How can a small helical protein cover a greasy surface and still satisfy the polar groups along its edge? That was the problem posed by this site on a bacterial HTH arsR-type domain-containing protein, where leucine, isoleucine and phenylalanine lay close to histidines, serines and charged side chains. All the structures and outcomes described here were computed, and none was measured in an experiment.

The target sequence was: MIDKLFGSKNAGHILLYLYHYGEAHPRGIAKGLGISLSSVQNQLGRFEDTGVVVSKLIGNVRIYFFNGKFPITKHLLEILKIIHSSMSNEDKEELFRERLRPRRPGKPVIGRGQDD

The starting design, a 93-residue minibinder, was: SLSKLSREKLVEALEIIIEAVEELPFGDEEAREEFIEALKSLQEAIKNGDDEEDILEAIQEVVKKAQKFMKDNPNAEEVGMLLAVFLDLLAAQ

The two are predicted to dock like this:
């Protein structure tokens, strides 16, 4: 169903992951959501093409985050905020694998002690 | 399962999508109204706590109308993204 609109049913989960952590590396997203790296990279590319998401290189690591200057991003962030606030702690732990990296608190999951 | 609080938030999220569809310049007005009508029907089904089968039927109608609207309005990709995000996250509830 969602695939017919975007070609992937993981779009919402990737964006919600980015909302939850603020920024993320594609490998961290893939591991956190339990989906393929190629699927994550394809979706991030689509989001970047629309302007909703942007990226930057920090060293050799590409970090993705929301483009706060793009008008449609406001509507998207409002929806993500509403959905995120409706999730129980159990739902968040299940979706985001809250125990992804215990040794690098406060940062998005980007290869921190959740390299597994 | 949807709590009353969760249902109210999902209804609120659908209102944002409806506003975005209404704000799009140009396009087939009949397809736009049919899409908005489908969105409102889904919103009402969630608000009333209708069973899963009725909500799935409403979702199918929303997708059908969205595809028709986006086919006739190629600049509506942003609304399709909002809807896909909502539907993906609703399925996780």
């Amino acid at each position: 169903m969602i695939d017919k609109l975007f070609g992937s049913k993981n779009a919402g989960h990737i964006l919600l992951y980015l909302y939850h952590y603020g920024e993320a590396h594609p490998r961290g997203i893939a591991k956190g959501l339990g989906i393929s790296l190629s699927s994550v990279q394809n979706q991030l590319g689509r989001f970047e093409d629309t302007g909703v998401v942007v990226s930057k290189l920090i060293g050799n690591v590409r970090i993705y985050f929301f483009n706060g200057k793009f008008p449609i991003t406001k509507h998207l962030l409002e929806i993500l905020k509403i959905i995120h606030s409706s999730m129980s702690n159990e739902d968040k732990e299940e979706l985001f694998r809250e125990r992804l990296r215990p040794r690098r608190p406060g940062k998005p999951v980007i290869g921190r002690g959740q390299d597994d | 399962s949807l709590s009353k609080l969760s249902r109210e938030k999902l209804v609120e999220a659908l209102e944002i999508i409806i506003e975005a569809v209404e704000e799009l310049p140009f396009g087939d007005e009949e397809a736009r109204e049919e899409f908005i009508e489908a969105l409102k029907s889904l919103q009402e089904a969630i608000k009333n706590g209708d069973d899963e089968e009725d909500i799935l039927e409403a979702i199918q109608e929303v997708v059908k109308k969205a595809q028709k609207f986006m086919k006739d309005n190629p600049n509506a990709e942003e609304v399709g993204m909002l809807l896909a995000v909502f539907l993906d996250l609703l399925a996780a509830q």

The binder's first helix lay along the target's stretch from H75 to S86, while its third met the target's N-terminal end. Its fourth helix reached from the target's F6 and G12 across to F47, L76 and I83. Each new design was compared with the working design, the best one up to that point.

We begin on the binder's fourth helix, with E78Y and M81K. The glutamate had touched the target's I72, and the methionine had nestled among its F6, F47, T50 and V52. Together the edits were predicted to weaken binding. The complex could not be placed with confidence. A lysine charge in that largely nonpolar pocket was a plausible cause, although the tyrosine may have contributed.

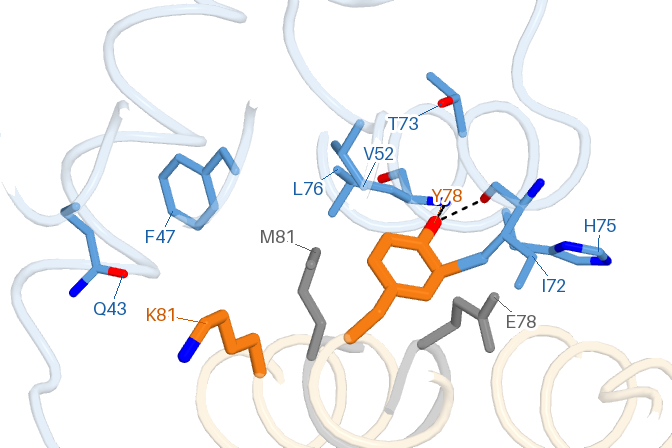
The binder's M81K and E78Y are shown near F47, V52 and I72, with old side chains in gray, new ones in orange and target residues in blue. In every panel, a dashed line is a polar contact in that particular model; the description keeps to bonds found in a majority of the models.

On the third helix, V63I enlarged a valine that rested against the target's M1. This edit was predicted to be tolerated, with no clear gain. Isoleucine touched the same methionine, so the added carbon apparently found little to do. The starting sequence remained the working design.

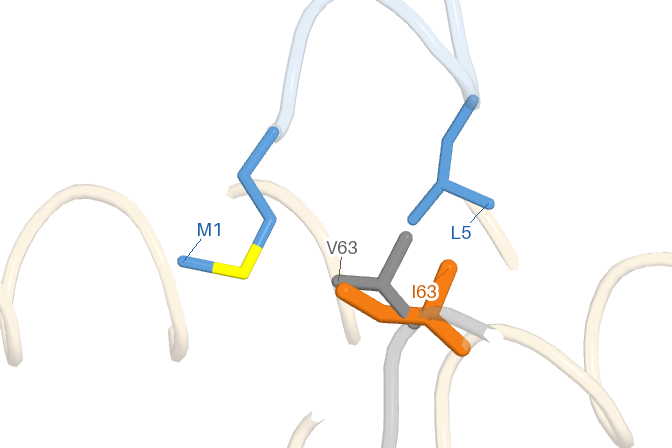
The binder's V63I is shown with the target's M1 and L5.

The next design combined K9Y and E23L in the first helix. The lysine had lain against the target's I82 and S86, and the glutamate had formed a hydrogen bond with its H75. Predicted affinity decreased, and no reliable arrangement emerged. Leucine could not supply that hydrogen bond, which may have mattered, but its effect could not be separated from the tyrosine's.

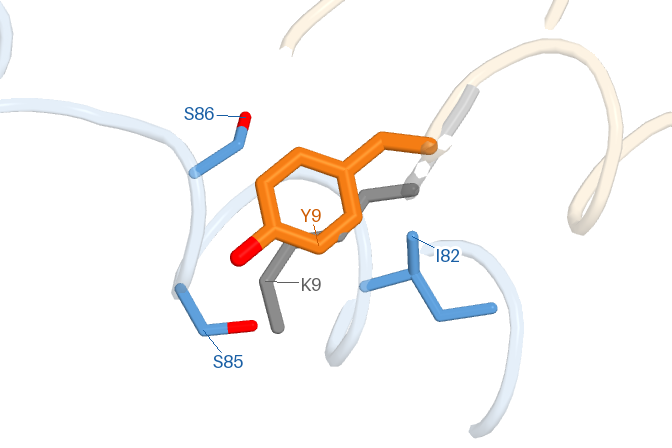
The binder's K9Y is shown with the target's I82, S85 and S86.

E78R reversed the charge of the binder residue beside the target's I72, while L82F replaced a leucine lying against the target's H75, L76 and I79. The pair was computed to be unfavorable, and the binder's position became uncertain. A rigid ring may have fitted poorly where leucine sat, or the reversed charge may have been responsible.

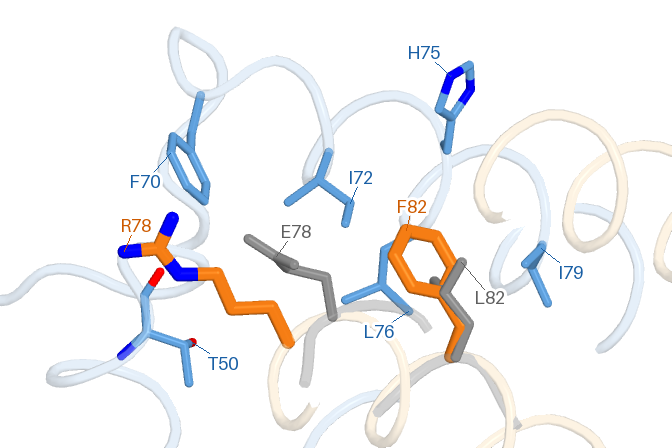
The binder's L82F and E78R are shown near the target's I72, H75, L76 and I79.

I16V, made alone, trimmed a carbon from a binder side chain touching the target's H75, E78 and I79. This edit was predicted to strengthen binding, and it entered the working design. Valine kept the same partners, so the contacts did not explain the gain. Perhaps the smaller branched side chain let the helices settle together more comfortably.

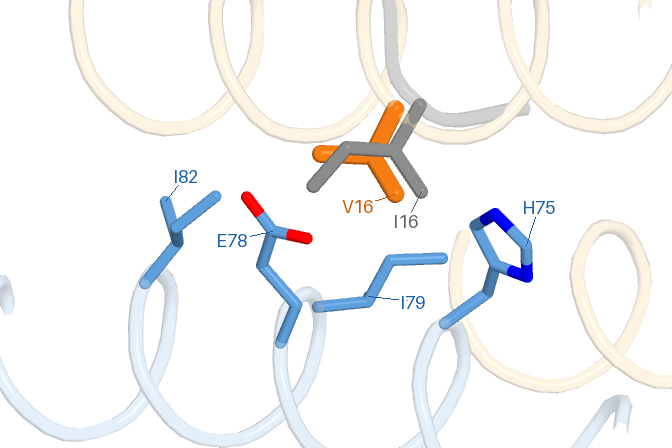
The binder's I16V is shown with the target's H75, E78, I79 and I82.

Then came A13Q with L89Y. The binder's alanine had only grazed the target's I79 and I82, and its leucine had contacted G12 and I83. Predicted affinity fell sharply. There was no dependable model of the complex to inspect. Both edits brought larger, more polar groups to the same hydrophobic stretch, which may have been hard to accommodate together in this design.

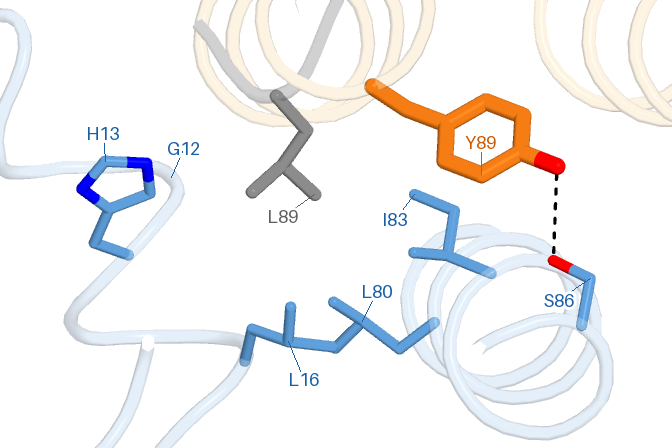
The binder's L89Y is shown near the target's G12, H13, I83 and S86.

K9V shortened the binder lysine beside the target's I82 and S86, and A66Y enlarged a third-helix alanine that had no consistent target contact. The combination was predicted to be advantageous, and both edits were carried forward. Valine kept the lysine's partners and added the target's I83, which the binder's L5 now also touched. The tyrosine reached the target's F6. Better coverage of nonpolar surface probably helped, though neither edit could be credited alone.

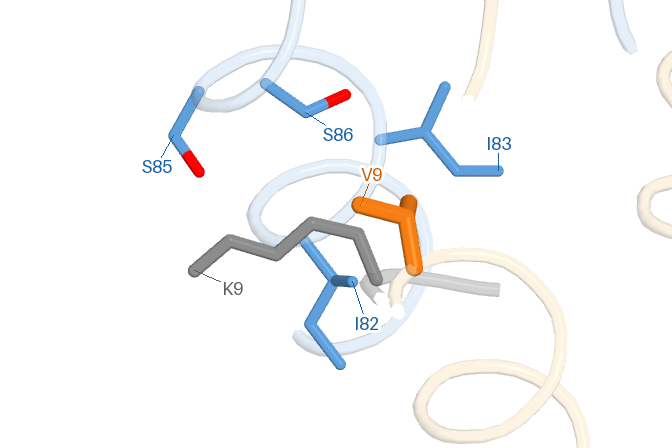
The binder's K9V is shown with the target's I82, I83 and S86.

Next were E12K and D88E. The binder's E12 had leaned on the target's I82. Its D88 had touched the target's N10 and G12, and made hydrogen bonds to the backbone of A11, G12 and H13 and to the H13 side chain. These edits were predicted to diminish binding. Lysine still reached I82, but E88 retained only the backbone bond to G12. The binder's V9, Y66 and V85 also lost contact with the target's I83, F6 and G12, respectively. That pattern suggested a shift of the whole binder, which either edit could have caused.

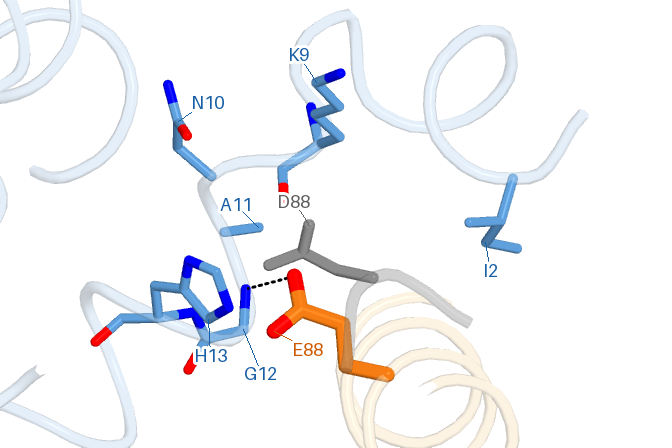
The binder's D88E is shown with the target's N10, A11, G12 and H13.

V16A further shortened the binder side chain facing the target's H75, E78 and I79. It came with E78Q, which neutralized the binder's own E78, then touching the target's F70 and I72. This design was computed to be strongly unfavorable, and its docking was unresolved. Valine had improved on isoleucine, but alanine may have been too small to fill the space. The lost charge was another possible cause.

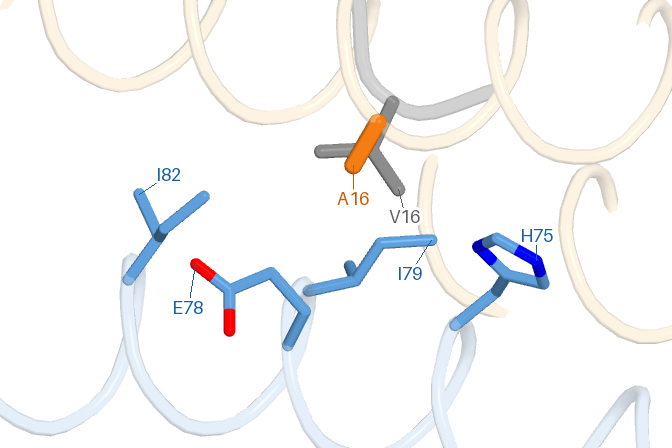
The binder's V16A is shown with the target's H75, E78, I79 and I82.

E12Q and D88A removed the binder's charges beside the target's I82 and at its A11 to H13 backbone. The pair was predicted to be highly damaging, and no trustworthy complex was obtained. Backbone NH groups at the start of a helix often welcome a carboxylate, and these target residues began a helix. Alanine's inability to accept their hydrogen bonds was a likely explanation, though E12Q was not tested separately.

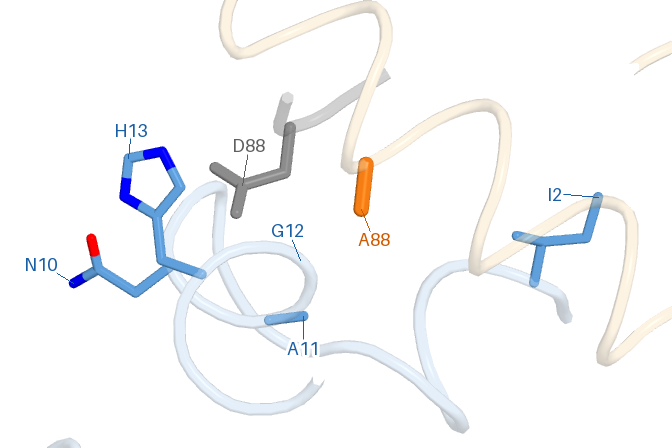
The binder's D88A is shown with the target's N10, A11, G12 and H13.

Another design paired A20I, at a binder alanine touching the target's H75, with D88G, at the aspartate bonded to the target's backbone. Again, predicted affinity dropped steeply, and the binder had no well-defined placement. Glycine offered no carboxylate and tends to loosen helices, either of which could have hurt. The isoleucine might also have crowded H75.

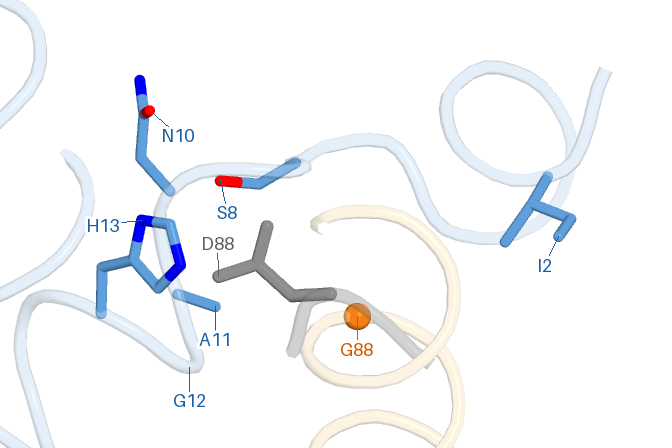
The binder's D88G is shown with the target's N10, A11, G12 and H13.

E12D shortened the binder acid beside the target's I82, and L82E replaced the binder leucine surrounded by the target's I72, H75, L76 and I79. These edits were predicted to weaken binding greatly. The modelled arrangement was too uncertain to interpret, but burying a carboxylate among mostly hydrocarbon side chains is costly. That made L82E the likelier culprit, without clearing E12D.

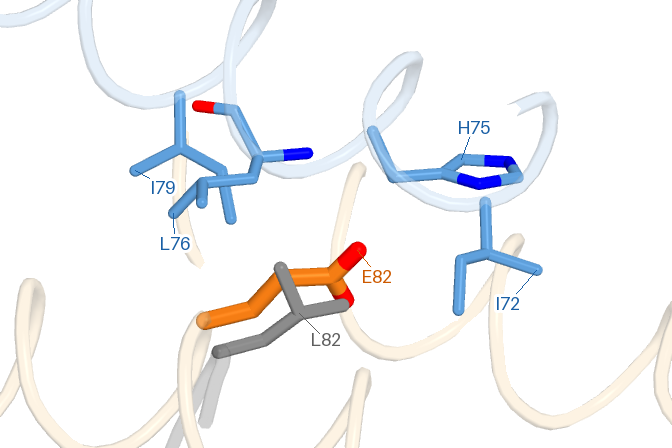
The binder's L82E is shown with the target's I72, H75, L76 and I79.

A84Q, on its own, extended a fourth-helix alanine that touched the target's F6. The edit was computed to be unfavorable. Glutamine kept F6 and reached the target's A11, but formed no hydrogen bond with the target, while the binder's D88 lost its bond to H13. In this setting, the amide seemed to disturb a neighbor without finding a polar partner of its own.

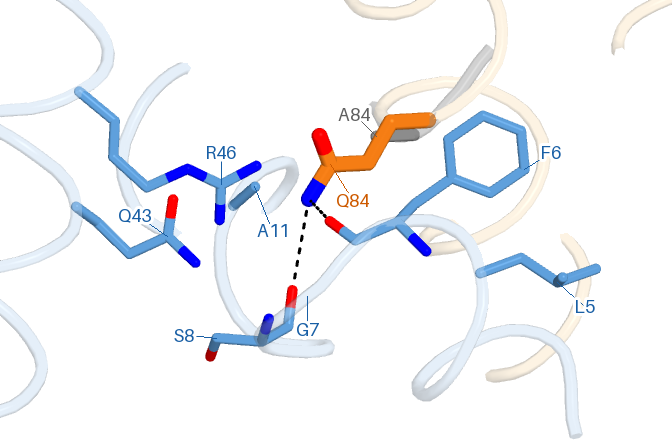
The binder's A84Q is shown near the target's F6, S8, A11 and R46.

Now D88E and L89Y were tried together. The aspartate had bonded to the target's A11, G12 and H13, and the leucine had touched its G12, H13 and I83. Predicted affinity increased, and both edits joined the working design. E88 preserved the backbone bonds and reached the target's I2 and K9, while Y89 kept I83 and formed a hydrogen bond to S86. Elsewhere, the binder's A13, E78 and M81 gained contacts as its L5, V16 and L82 lost some. Each edit had appeared earlier in an unfavorable pair. Either those companions had been at fault, or these longer neighboring side chains suited the surface best together.

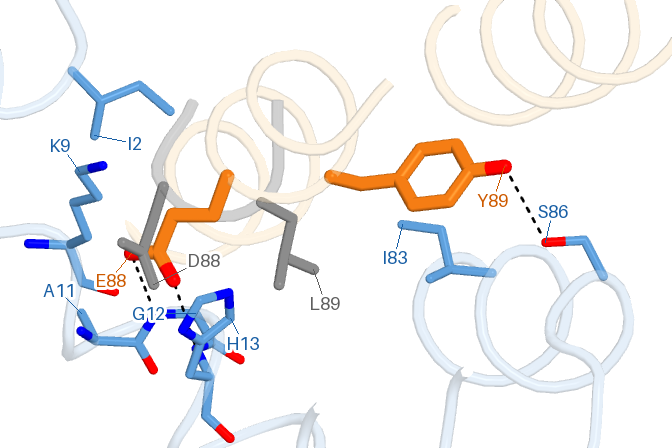
The binder's D88E and L89Y are shown with the target's A11, G12, H13, I83 and S86.

On that background, A13M and A84Q enlarged the binder alanines touching the target's I79 and F6, respectively. The design was predicted to boost binding substantially and became the working design. Methionine spanned the target's I79 and I83. Glutamine touched F6 and A11, and this time made hydrogen bonds to R46 and to both the side chain and backbone of S8. The binder's V16 and L82 regained I79, and E88 added a bond to the N10 backbone, although V9, I59 and M81 gave up some contacts. The glutamine's new partners suggested that the surrounding edits had repositioned it, but its share of the gain was not isolated from the methionine's.

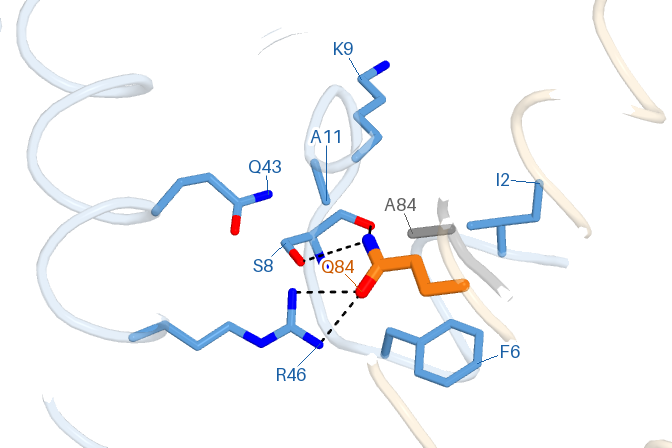
The binder's A84Q is shown with the target's F6, S8, A11 and R46.

M13Q replaced the binder methionine lying across the target's I79 and I83, while E19R reversed a binder charge close to the target's like-charged E78. Predicted affinity was essentially unchanged, so neither edit was kept. Glutamine maintained both isoleucine contacts, and arginine formed a salt bridge with that glutamate. The binder's E88 touched the target's K9, but Q84 lost its bond to the S8 side chain, and V85 and L87 lost contact with G12 and F6. Gains and losses may have cancelled.

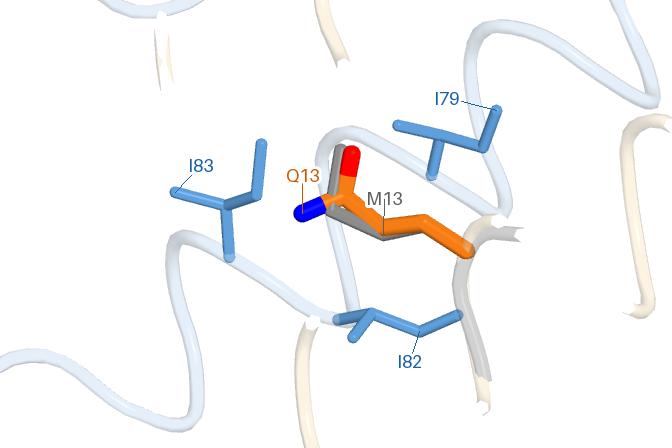
The binder's M13Q is shown with the target's I79, I82 and I83.

The best design overall therefore carried K9V, A13M, I16V, A66Y, A84Q, D88E and L89Y. It had a confidently modelled interface and was predicted to bind much more strongly than the starting design.

Its sequence was: SLSKLSREVLVEMLEVIIEAVEELPFGDEEAREEFIEALKSLQEAIKNGDDEEDILEAIQEVVKKYQKFMKDNPNAEEVGMLLQVFLEYLAAQ

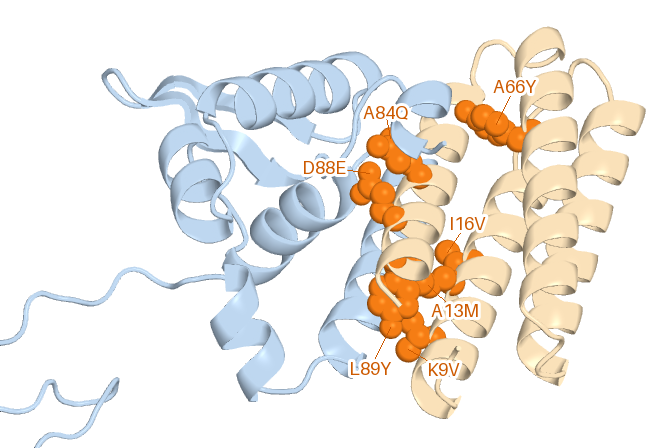
The whole final complex is shown with the target in pale blue, the binder in pale orange and the side chains that differ from the start as orange spheres.

So what did this target want? The predictions favored a nonpolar core, with the binder's M81 against the target's F47 and V52, and its L82 against L76 and I79. Along the binder's first helix, they favored valine over isoleucine at 16. The best design also had valine at 9 and a long side chain at 13 reaching the target's I79 and I83, along with an aromatic ring at 66 against the target's F6.

At the polar edge, the predictions favored an acid at binder position 88, facing the target's backbone around A11 and G12. Glutamate did well there when accompanied by tyrosine at 89. Glutamine at 84 belonged in a favorable design only when it could reach the target's S8 and R46.

The binder changes to avoid, each inferred from paired edits, were a charge at 81 or 82, a ring at 82, alanine at 16 and loss of the acid at 88. Designs that replaced the binder's E12, E23 or E78 also fared poorly in the predictions, so those were safest left in place. Above all, the predictions favored filling the hydrophobic surface without crowding it, and keeping each polar group at the interface within reach of a partner.